The starting design was an antibody Fv modelled against an MDMPI C-terminal domain-containing protein from an unclassified Streptomyces.

Target, possibly one domain of the protein: MALPAPWPHEPARIGLHAAEGESWVLDLTASGSRVLDGRPETATGLHGPASDLLLTLHGRLSADSLRIQGDRAVLENLLSWPHLD

Starting design: VH: QVQLVQSGAEVKKPGSSVKVSCKASGGTFSNLLISWVRQAPGQGLEWMGWILPLFKYANYAQKFQGRVIITADESSNTAYMELNSLKSEDTAVYYCAKHTNRRTSSSGGYYDGDLDIWGQGTMVTVSS VL: DIVLTQTPLSLPVSLGDQASISCRSSQSLLDSNGNNRLHWYLQKPGQSPKLLIYKASNRASGVPDRFSGSGSGTDFTLKISRVEAEDLGVYFCSQVSYTRIITFGAGTKLELK

The predicted pose of the binder on its target:
Amino acid sequence: MALPAPWPHEPARIGLHAAEGESWVLDLTASGSRVLDGRPETATGLHGPASDLLLTLHGRLSADSLRIQGDRAVLENLLSWPHLD
Amino acid sequence: QVQLVQSGAEVKKPGSSVKVSCKASGGTFSNLLISWVRQAPGQGLEWMGWILPLFKYANYAQKFQGRVIITADESSNTAYMELNSLKSEDTAVYYCAKHTNRRTSSSGGYYDGDLDIWGQGTMVTVSS
Amino acid sequence: DIVLTQTPLSLPVSLGDQASISCRSSQSLLDSNGNNRLHWYLQKPGQSPKLLIYKASNRASGVPDRFSGSGSGTDFTLKISRVEAEDLGVYFCSQVSYTRIITFGAGTKLELK
């Protein structure tokens, strides 16, 4: 699934890991950003209940209760990016 | 402004399934959060579940878990609600509705759970 | 699941009356940001529900000033200062839980005496 806007930062791949077992990977690039199928490993990720993860990305919840894996600066860039909401 | 247009009325037999469509226009479909709500004749409103189309992730009311499947097709900007193993008590008007999107800061917003745009409703009648 | 109890279930009025509808929640609806996630809808005969009040006290776009919402925690009220014919119908409260589950009250039918 393609996102509608280019990523304004260095390319990143971010894992989203639901407590229920589901996972998604965001592939963020200047040429286009998308949600990837499958479960590739990533150095940076967010963990928590699925609805919390996804609503947080849509700008509808704060990330206070989520567990952060890896580079916090990359995640801060993602969470401040309004094109997911 | 987003508009939601639903498929037409259906008459079904007990034990069969129904799949109601909800086509969105006037916004970015993948960014929507869409709920399904039903109303039996003369009765109140009953929430069935919601979907985030971007992630194809649906959340269901416990009562409907296992009988309802909510899906989305981004190529047609359409959400679907499929209800299986129909019974006469499933006779109702089925609505899709969009959650209001409010963002109060760059670091996040608030999921308020209110539904600001509703489809016109789809009557599903289950009778033998 | 959070249960919403509306009273009364039927509210007969004359045009021009004040009207008051109660919604009581089985659990507090106050979130960590100080907002009450309690909403009110009006469903006119033959129509889809329409959002009237969100977060207990905020009027939705186009909703007249005669509608007001109040309350916090578990006890909420919708008031209509002067009932007009277009206000007749069924009023529903709704809430969303911290697990993202929505429930509705049973509805209050506002009808002419």

Residues are numbered sequentially along each chain. Heavy CDR-H2 laid L52, F55 and Y57 against a largely hydrophobic target surface around W24 and L54. CDR-H3 followed the target loop at G59 and R60 and reached D85, while light R100 paired with target D52. All structures and binding effects here come from computation, not experiment. Each round edited the best design so far, called the parent.

## Round 1: heavy Y57N

Heavy Y57 lay against target E22, W24, A50 and L54. With asparagine there, predicted affinity was far lower. The variant could not be placed reliably, perhaps because a small amide cannot cover the surface that the ring did.

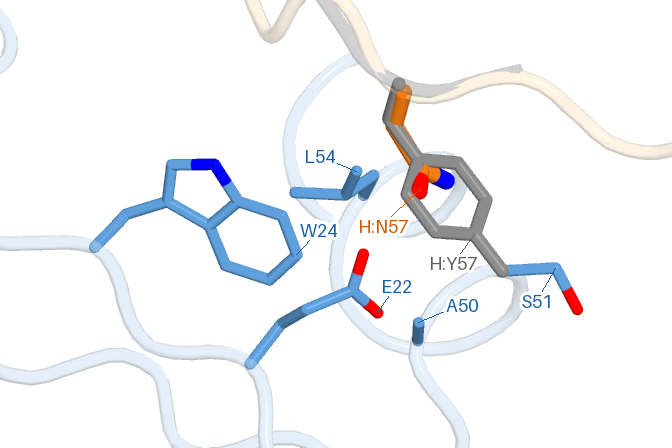
Heavy Y57N on the parent's pose near target W24, A50 and L54, with the old side chain gray, the new one orange and target residues blue. Here and below, any dashes link polar atoms that lie close in one sampled model; a bond that most other predictions lack is treated as absent in the text.

## Round 2: heavy G109P

Heavy G109 formed a backbone hydrogen bond with target G59. The edit left predicted binding about the same, and the parent stayed. Proline, which has no backbone NH, made no consistent contact, so that bond seemed dispensable.

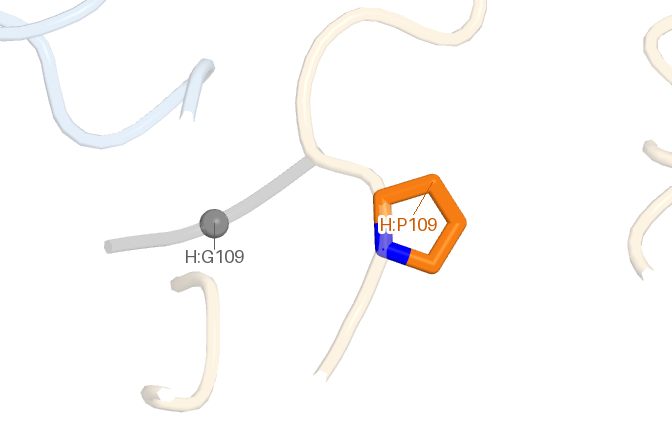
Heavy G109P, with the parent laid onto the new pose.

## Round 3: heavy S30G/F55R

Heavy S30 grazed target H58, while heavy F55 nestled among target L16, W24, L26, V35, L54 and L57. The modelled interaction became far weaker, with no dependable pose. Putting a charge in that greasy pocket was the likelier cause, though the edits were not separated.

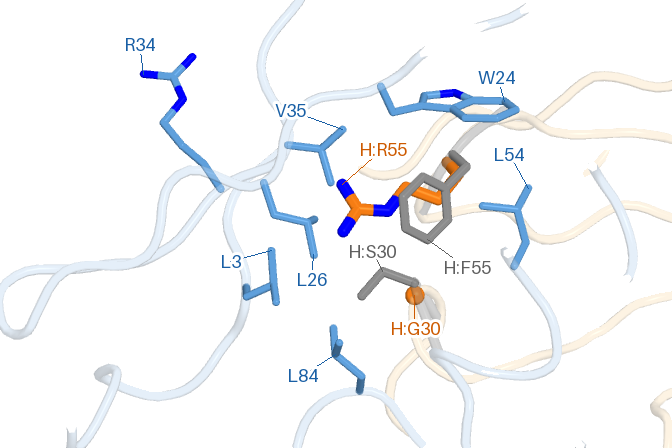
Heavy S30G/F55R on the parent's pose, near target W24, V35 and L54.

## Round 4: heavy F55M/R103K

Heavy F55 occupied the pocket, and heavy R103 bonded to target D85 and the backbone of L79. The pair was predicted to bind far worse, and its placement was uncertain. Methionine keeps the hydrophobicity but loses the ring, while lysine keeps the charge but offers fewer hydrogen bonds; either could have mattered.

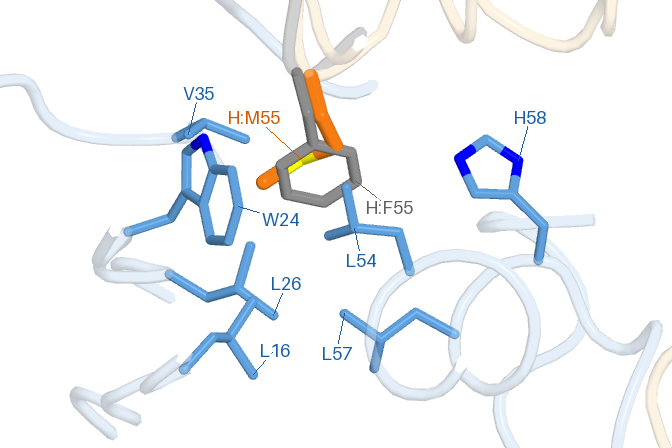
Heavy F55M on the parent's pose, among target L16, W24, V35 and L57.

## Round 5: heavy Y57T

Threonine replaced the ring resting on target W24, A50 and L54. Predicted affinity fell sharply, and no clear pose emerged. A short, branched side chain probably could not span that patch.

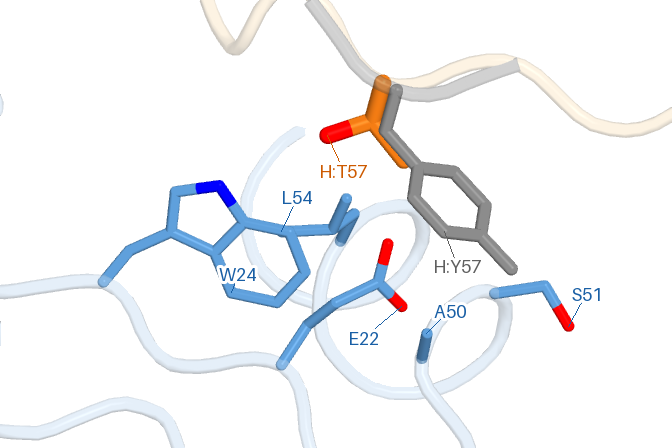
Heavy Y57T on the parent's pose, near target W24, A50 and L54.

## Round 6: heavy Y57R/S106T

Heavy Y57 covered the target's W24 patch, and heavy S106 brushed target L79 and S80. Together the edits greatly weakened the modelled interaction and left the pose unresolved. Losing tyrosine may have been enough, as earlier rounds suggested, but S106T was never tested alone.

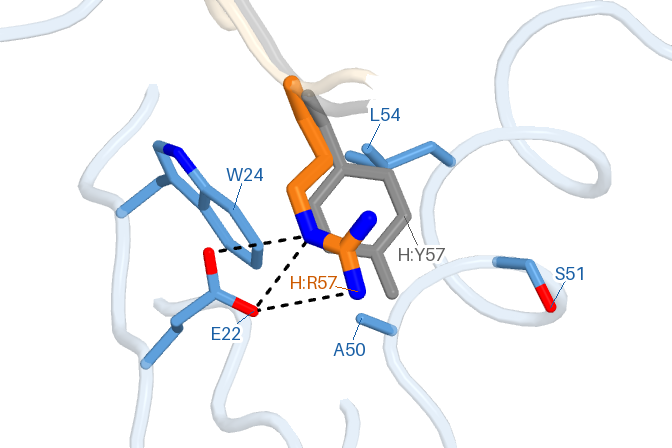
Heavy Y57R beside target E22, W24 and L54.

## Round 7: heavy S107P

Heavy S107 only skimmed target S62. The proline variant was predicted to bind far worse and had no trustworthy pose. So faint a contact does not explain this; proline may have restricted the shape of CDR-H3.

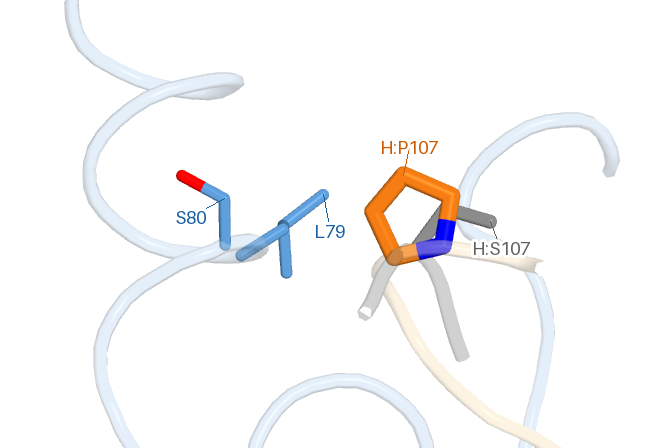
Heavy S107P near target L79 and S80.

## Round 8: heavy L54W/N101E

Heavy L54 touched target M1, V35 and H58, and heavy N101 leaned on target R60. Predicted affinity was lower, and the binding position was unclear. Tryptophan may have been too bulky, or glutamate poorly placed despite the nearby arginine.

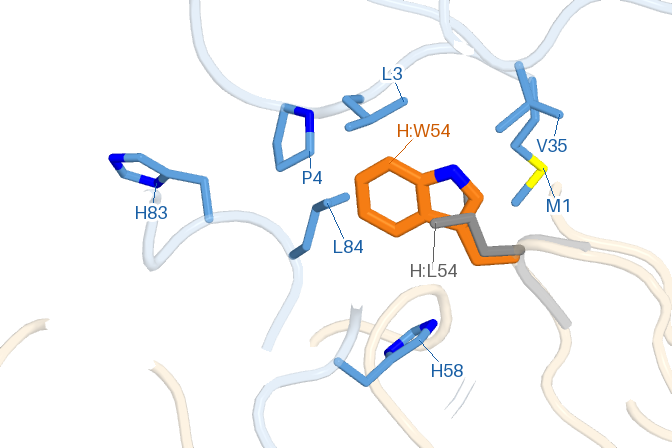
Heavy L54W on the parent's pose, near target M1, V35 and H58.

## Round 9: heavy Y57K

Lysine took the place of the tyrosine beside target E22 and W24. The modelled interaction was much weaker, without a reliable pose. Any attraction to E22 apparently could not replace the ring's packing.

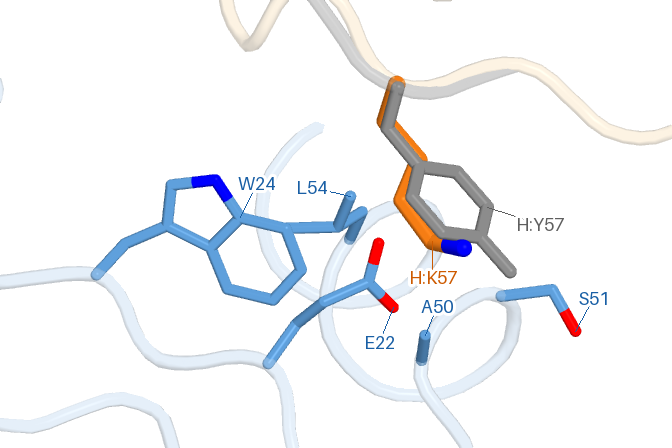
Heavy Y57K on the parent's pose, near target E22, W24 and L54.

## Round 10: light R100E

Light R100 made a salt bridge with target D52 and touched L55 and L61. With the charge reversed, the design was predicted to bind better and became the parent. Glutamate lay against target L55 and R60, and heavy W50 gained target L55, although the salt bridge and some heavy-chain contacts disappeared. Removing a positive charge near target R60 may have outweighed those losses.

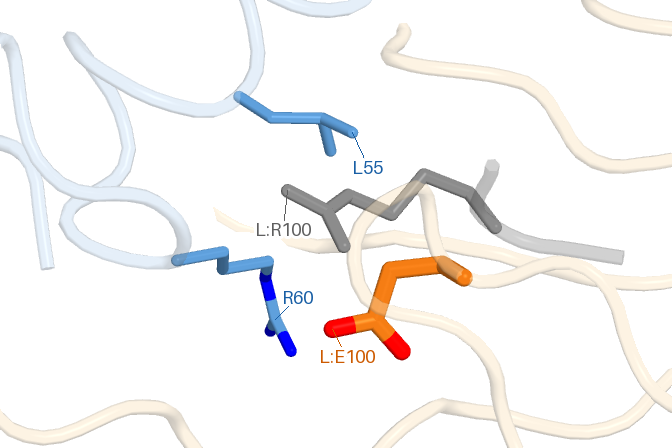
Light R100E near target L55 and R60, with the parent laid onto the new pose.

## Round 11: heavy W50F/Y110T

Heavy W50 touched target S51 and L55, and heavy Y110 touched target L61. Predicted affinity hardly moved, so the parent was retained. Phenylalanine lost steady contact, and threonine only grazed target G59 and R60. Heavy L52 picked up target L55, possibly compensating.

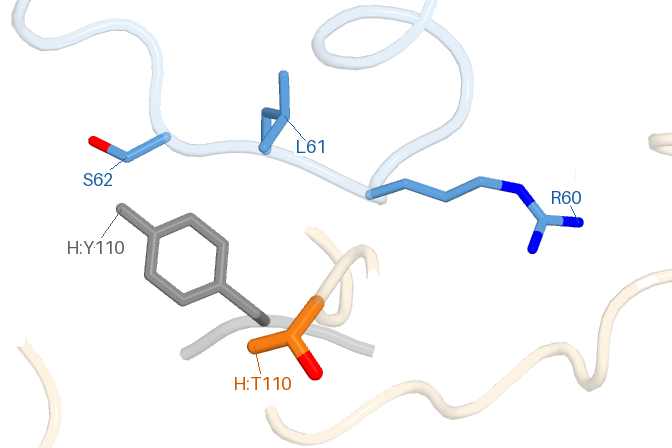
Heavy Y110T beside target R60, L61 and S62.

## Round 12: heavy L52R

Heavy L52 sat against target L54 and H58. Arginine made the modelled interaction far weaker and the pose uncertain. A long, charged side chain probably fitted badly against this largely nonpolar helix face.

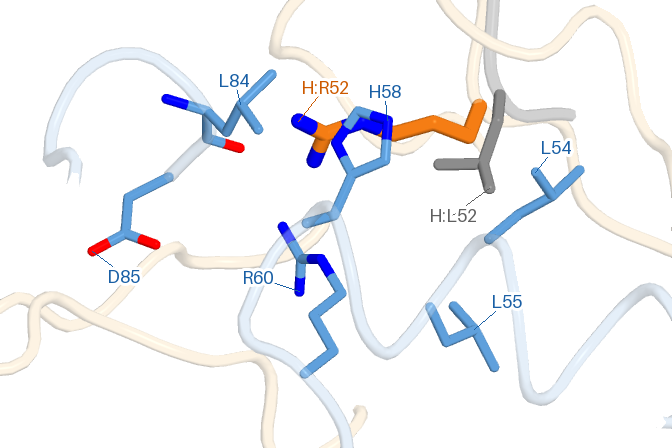
Heavy L52R on the parent's pose, near target L54, L55 and H58.

## Round 13: light S97V

Light S97 had no consistent contact with the target. Predicted affinity was higher with valine, and the edit was carried forward. Valine made no steady contact either, but light Y98 now met target D52, and heavy N31 and N101 regained target D85 and R60, while light E100 left target L55. The effect was presumably indirect, perhaps through the shape of CDR-L3.

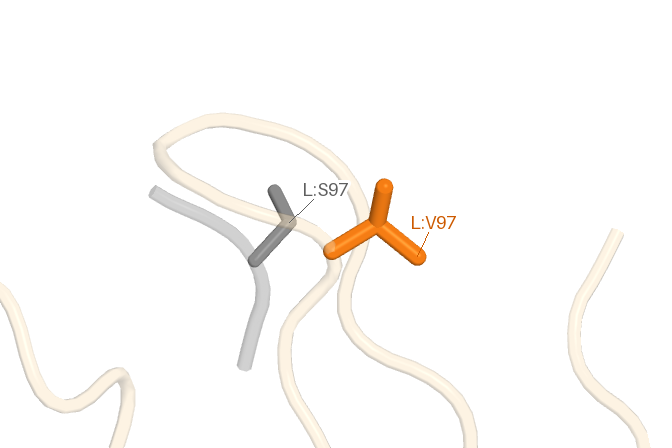
Light S97V, with the parent laid onto the new pose.

## Round 14: heavy L54M/Y57E

In this parent, heavy L54 touched target L3, V35 and H58, and heavy Y57 touched target W24, A50 and L54. The variant was predicted to bind much worse and could not be positioned with confidence. This fitted the earlier losses of tyrosine, leaving methionine's own effect unknown.

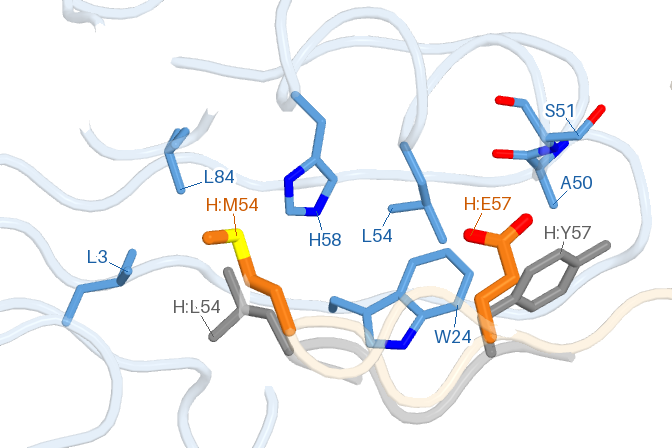
Heavy L54M/Y57E on the parent's pose, near target L3, W24 and H58.

## Round 15: heavy L52V

Valine shortened the leucine that met target L54 and H58. The modelled interaction got weaker. Valine still touched both residues, and CDR-H3 even gained contacts with target R60 and S62, so the contacts alone do not explain the loss. Leucine may simply have filled the space more snugly.

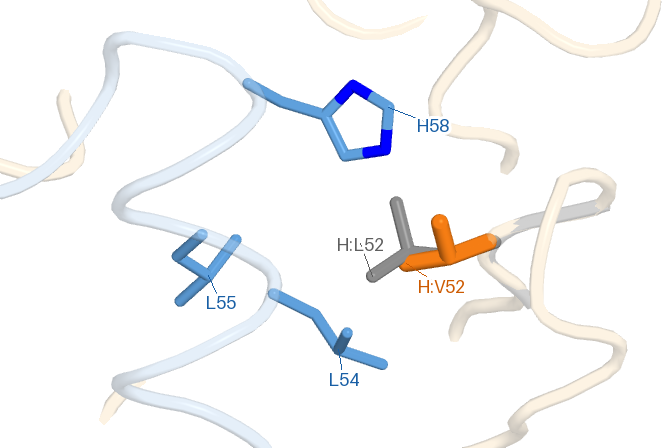
Heavy L52V against target L54, L55 and H58.

## Round 16: heavy T100I/light E100Y

Heavy T100 hydrogen-bonded through its backbone to target R60, while light E100 by now only brushed target S51. Predicted affinity rose, and both edits entered the parent. Isoleucine kept the backbone bond. Tyrosine spread over target S51, L55 and L61 and hydrogen-bonded to D52, although light Y98, light T99 and heavy N31 lost contacts. A neutral ring with a hydroxyl plausibly suited this mixed surface, but the gain belongs to the pair.

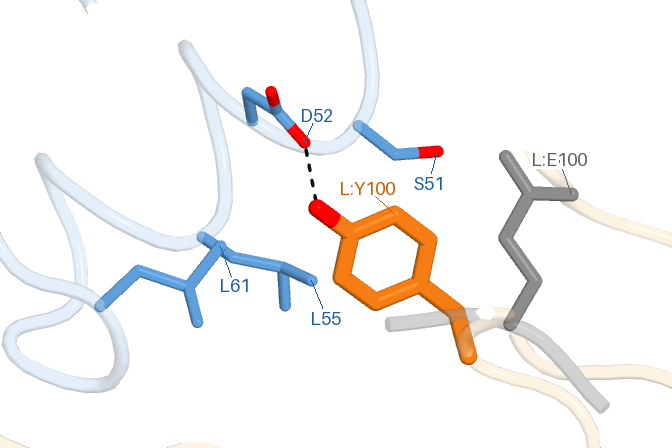
Light E100Y among target S51, D52, L55 and L61.

## Round 17: heavy G108S/light T99P

Heavy G108 grazed target G59 and L61, and light T99 had no steady contact. The modelled interaction got stronger, and this variant became the parent. Serine made no lasting contact, while proline lightly met target S51, D52, L55 and L61. Light Y98 gained a hydrogen bond to target D52, heavy S30 and N31 engaged target A2 and L3, and light Y100 lost target L61. Either edit may have helped by stiffening its loop.

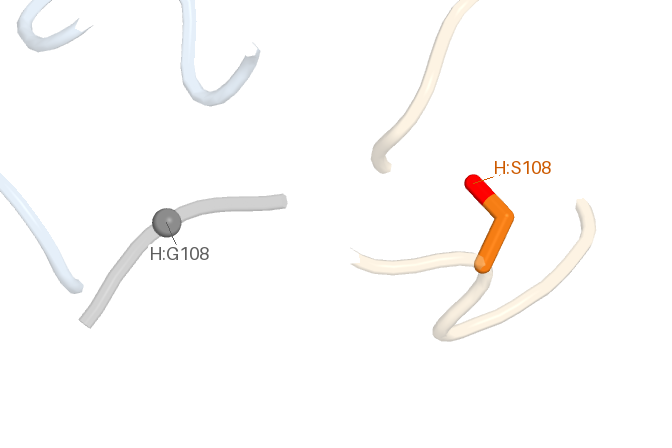
Heavy G108S, with the parent laid onto the new pose.

## Round 18: heavy T28I

Heavy T28 skimmed target L3 and P4. Predicted binding was essentially unchanged, and the edit was not kept. Isoleucine rested on target P4, but heavy S30 and N31 lost packing against target M1 and L3, perhaps cancelling the gain.

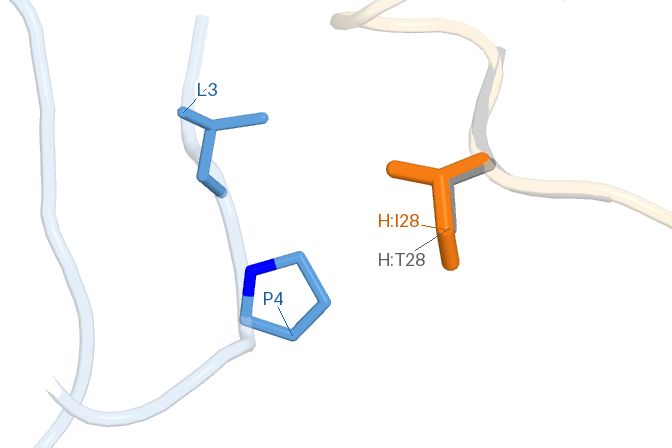
Heavy T28I beside target L3 and P4.

## What the target wants

The best design came from round 17 and carried heavy T100I/G108S and light S97V/T99P/R100Y. It had a confidently modelled interface and was predicted to bind far better than the start.

Final design: VH: QVQLVQSGAEVKKPGSSVKVSCKASGGTFSNLLISWVRQAPGQGLEWMGWILPLFKYANYAQKFQGRVIITADESSNTAYMELNSLKSEDTAVYYCAKHINRRTSSSSGYYDGDLDIWGQGTMVTVSS VL: DIVLTQTPLSLPVSLGDQASISCRSSQSLLDSNGNNRLHWYLQKPGQSPKLLIYKASNRASGVPDRFSGSGSGTDFTLKISRVEAEDLGVYFCSQVVYPYIITFGAGTKLELK

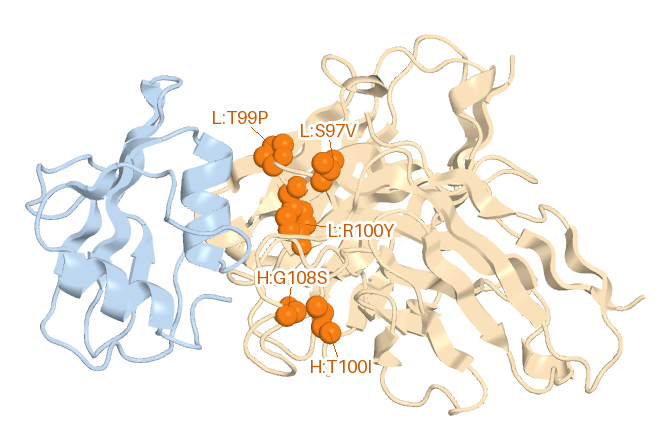
The final complex, with the target pale blue, the binder pale orange and side chains that differ from the start as orange spheres.

The predictions favor a hydrophobic CDR-H2 core: tyrosine at heavy 57 over target W24, A50 and L54, and leucine at heavy 52 against target L54 and H58. Heavy F55, in the pocket lined by target L16, W24 and V35, also looks worth keeping, as do heavy L54 and R103, though each was changed only alongside another edit.

Around that core, the favored design held target R60 through the backbone of heavy I100 and Y111. It met target D52, L55 and L61 with tyrosines at light 98 and 100, next to valine at light 97 and proline at light 99. Heavy 28, 50, 109 and 110 tolerated the changes tried.

The predictions argue against small polar or charged residues at heavy 57, arginine or valine at heavy 52, proline at heavy 107, and arginine at light 100, even though it offered a salt bridge.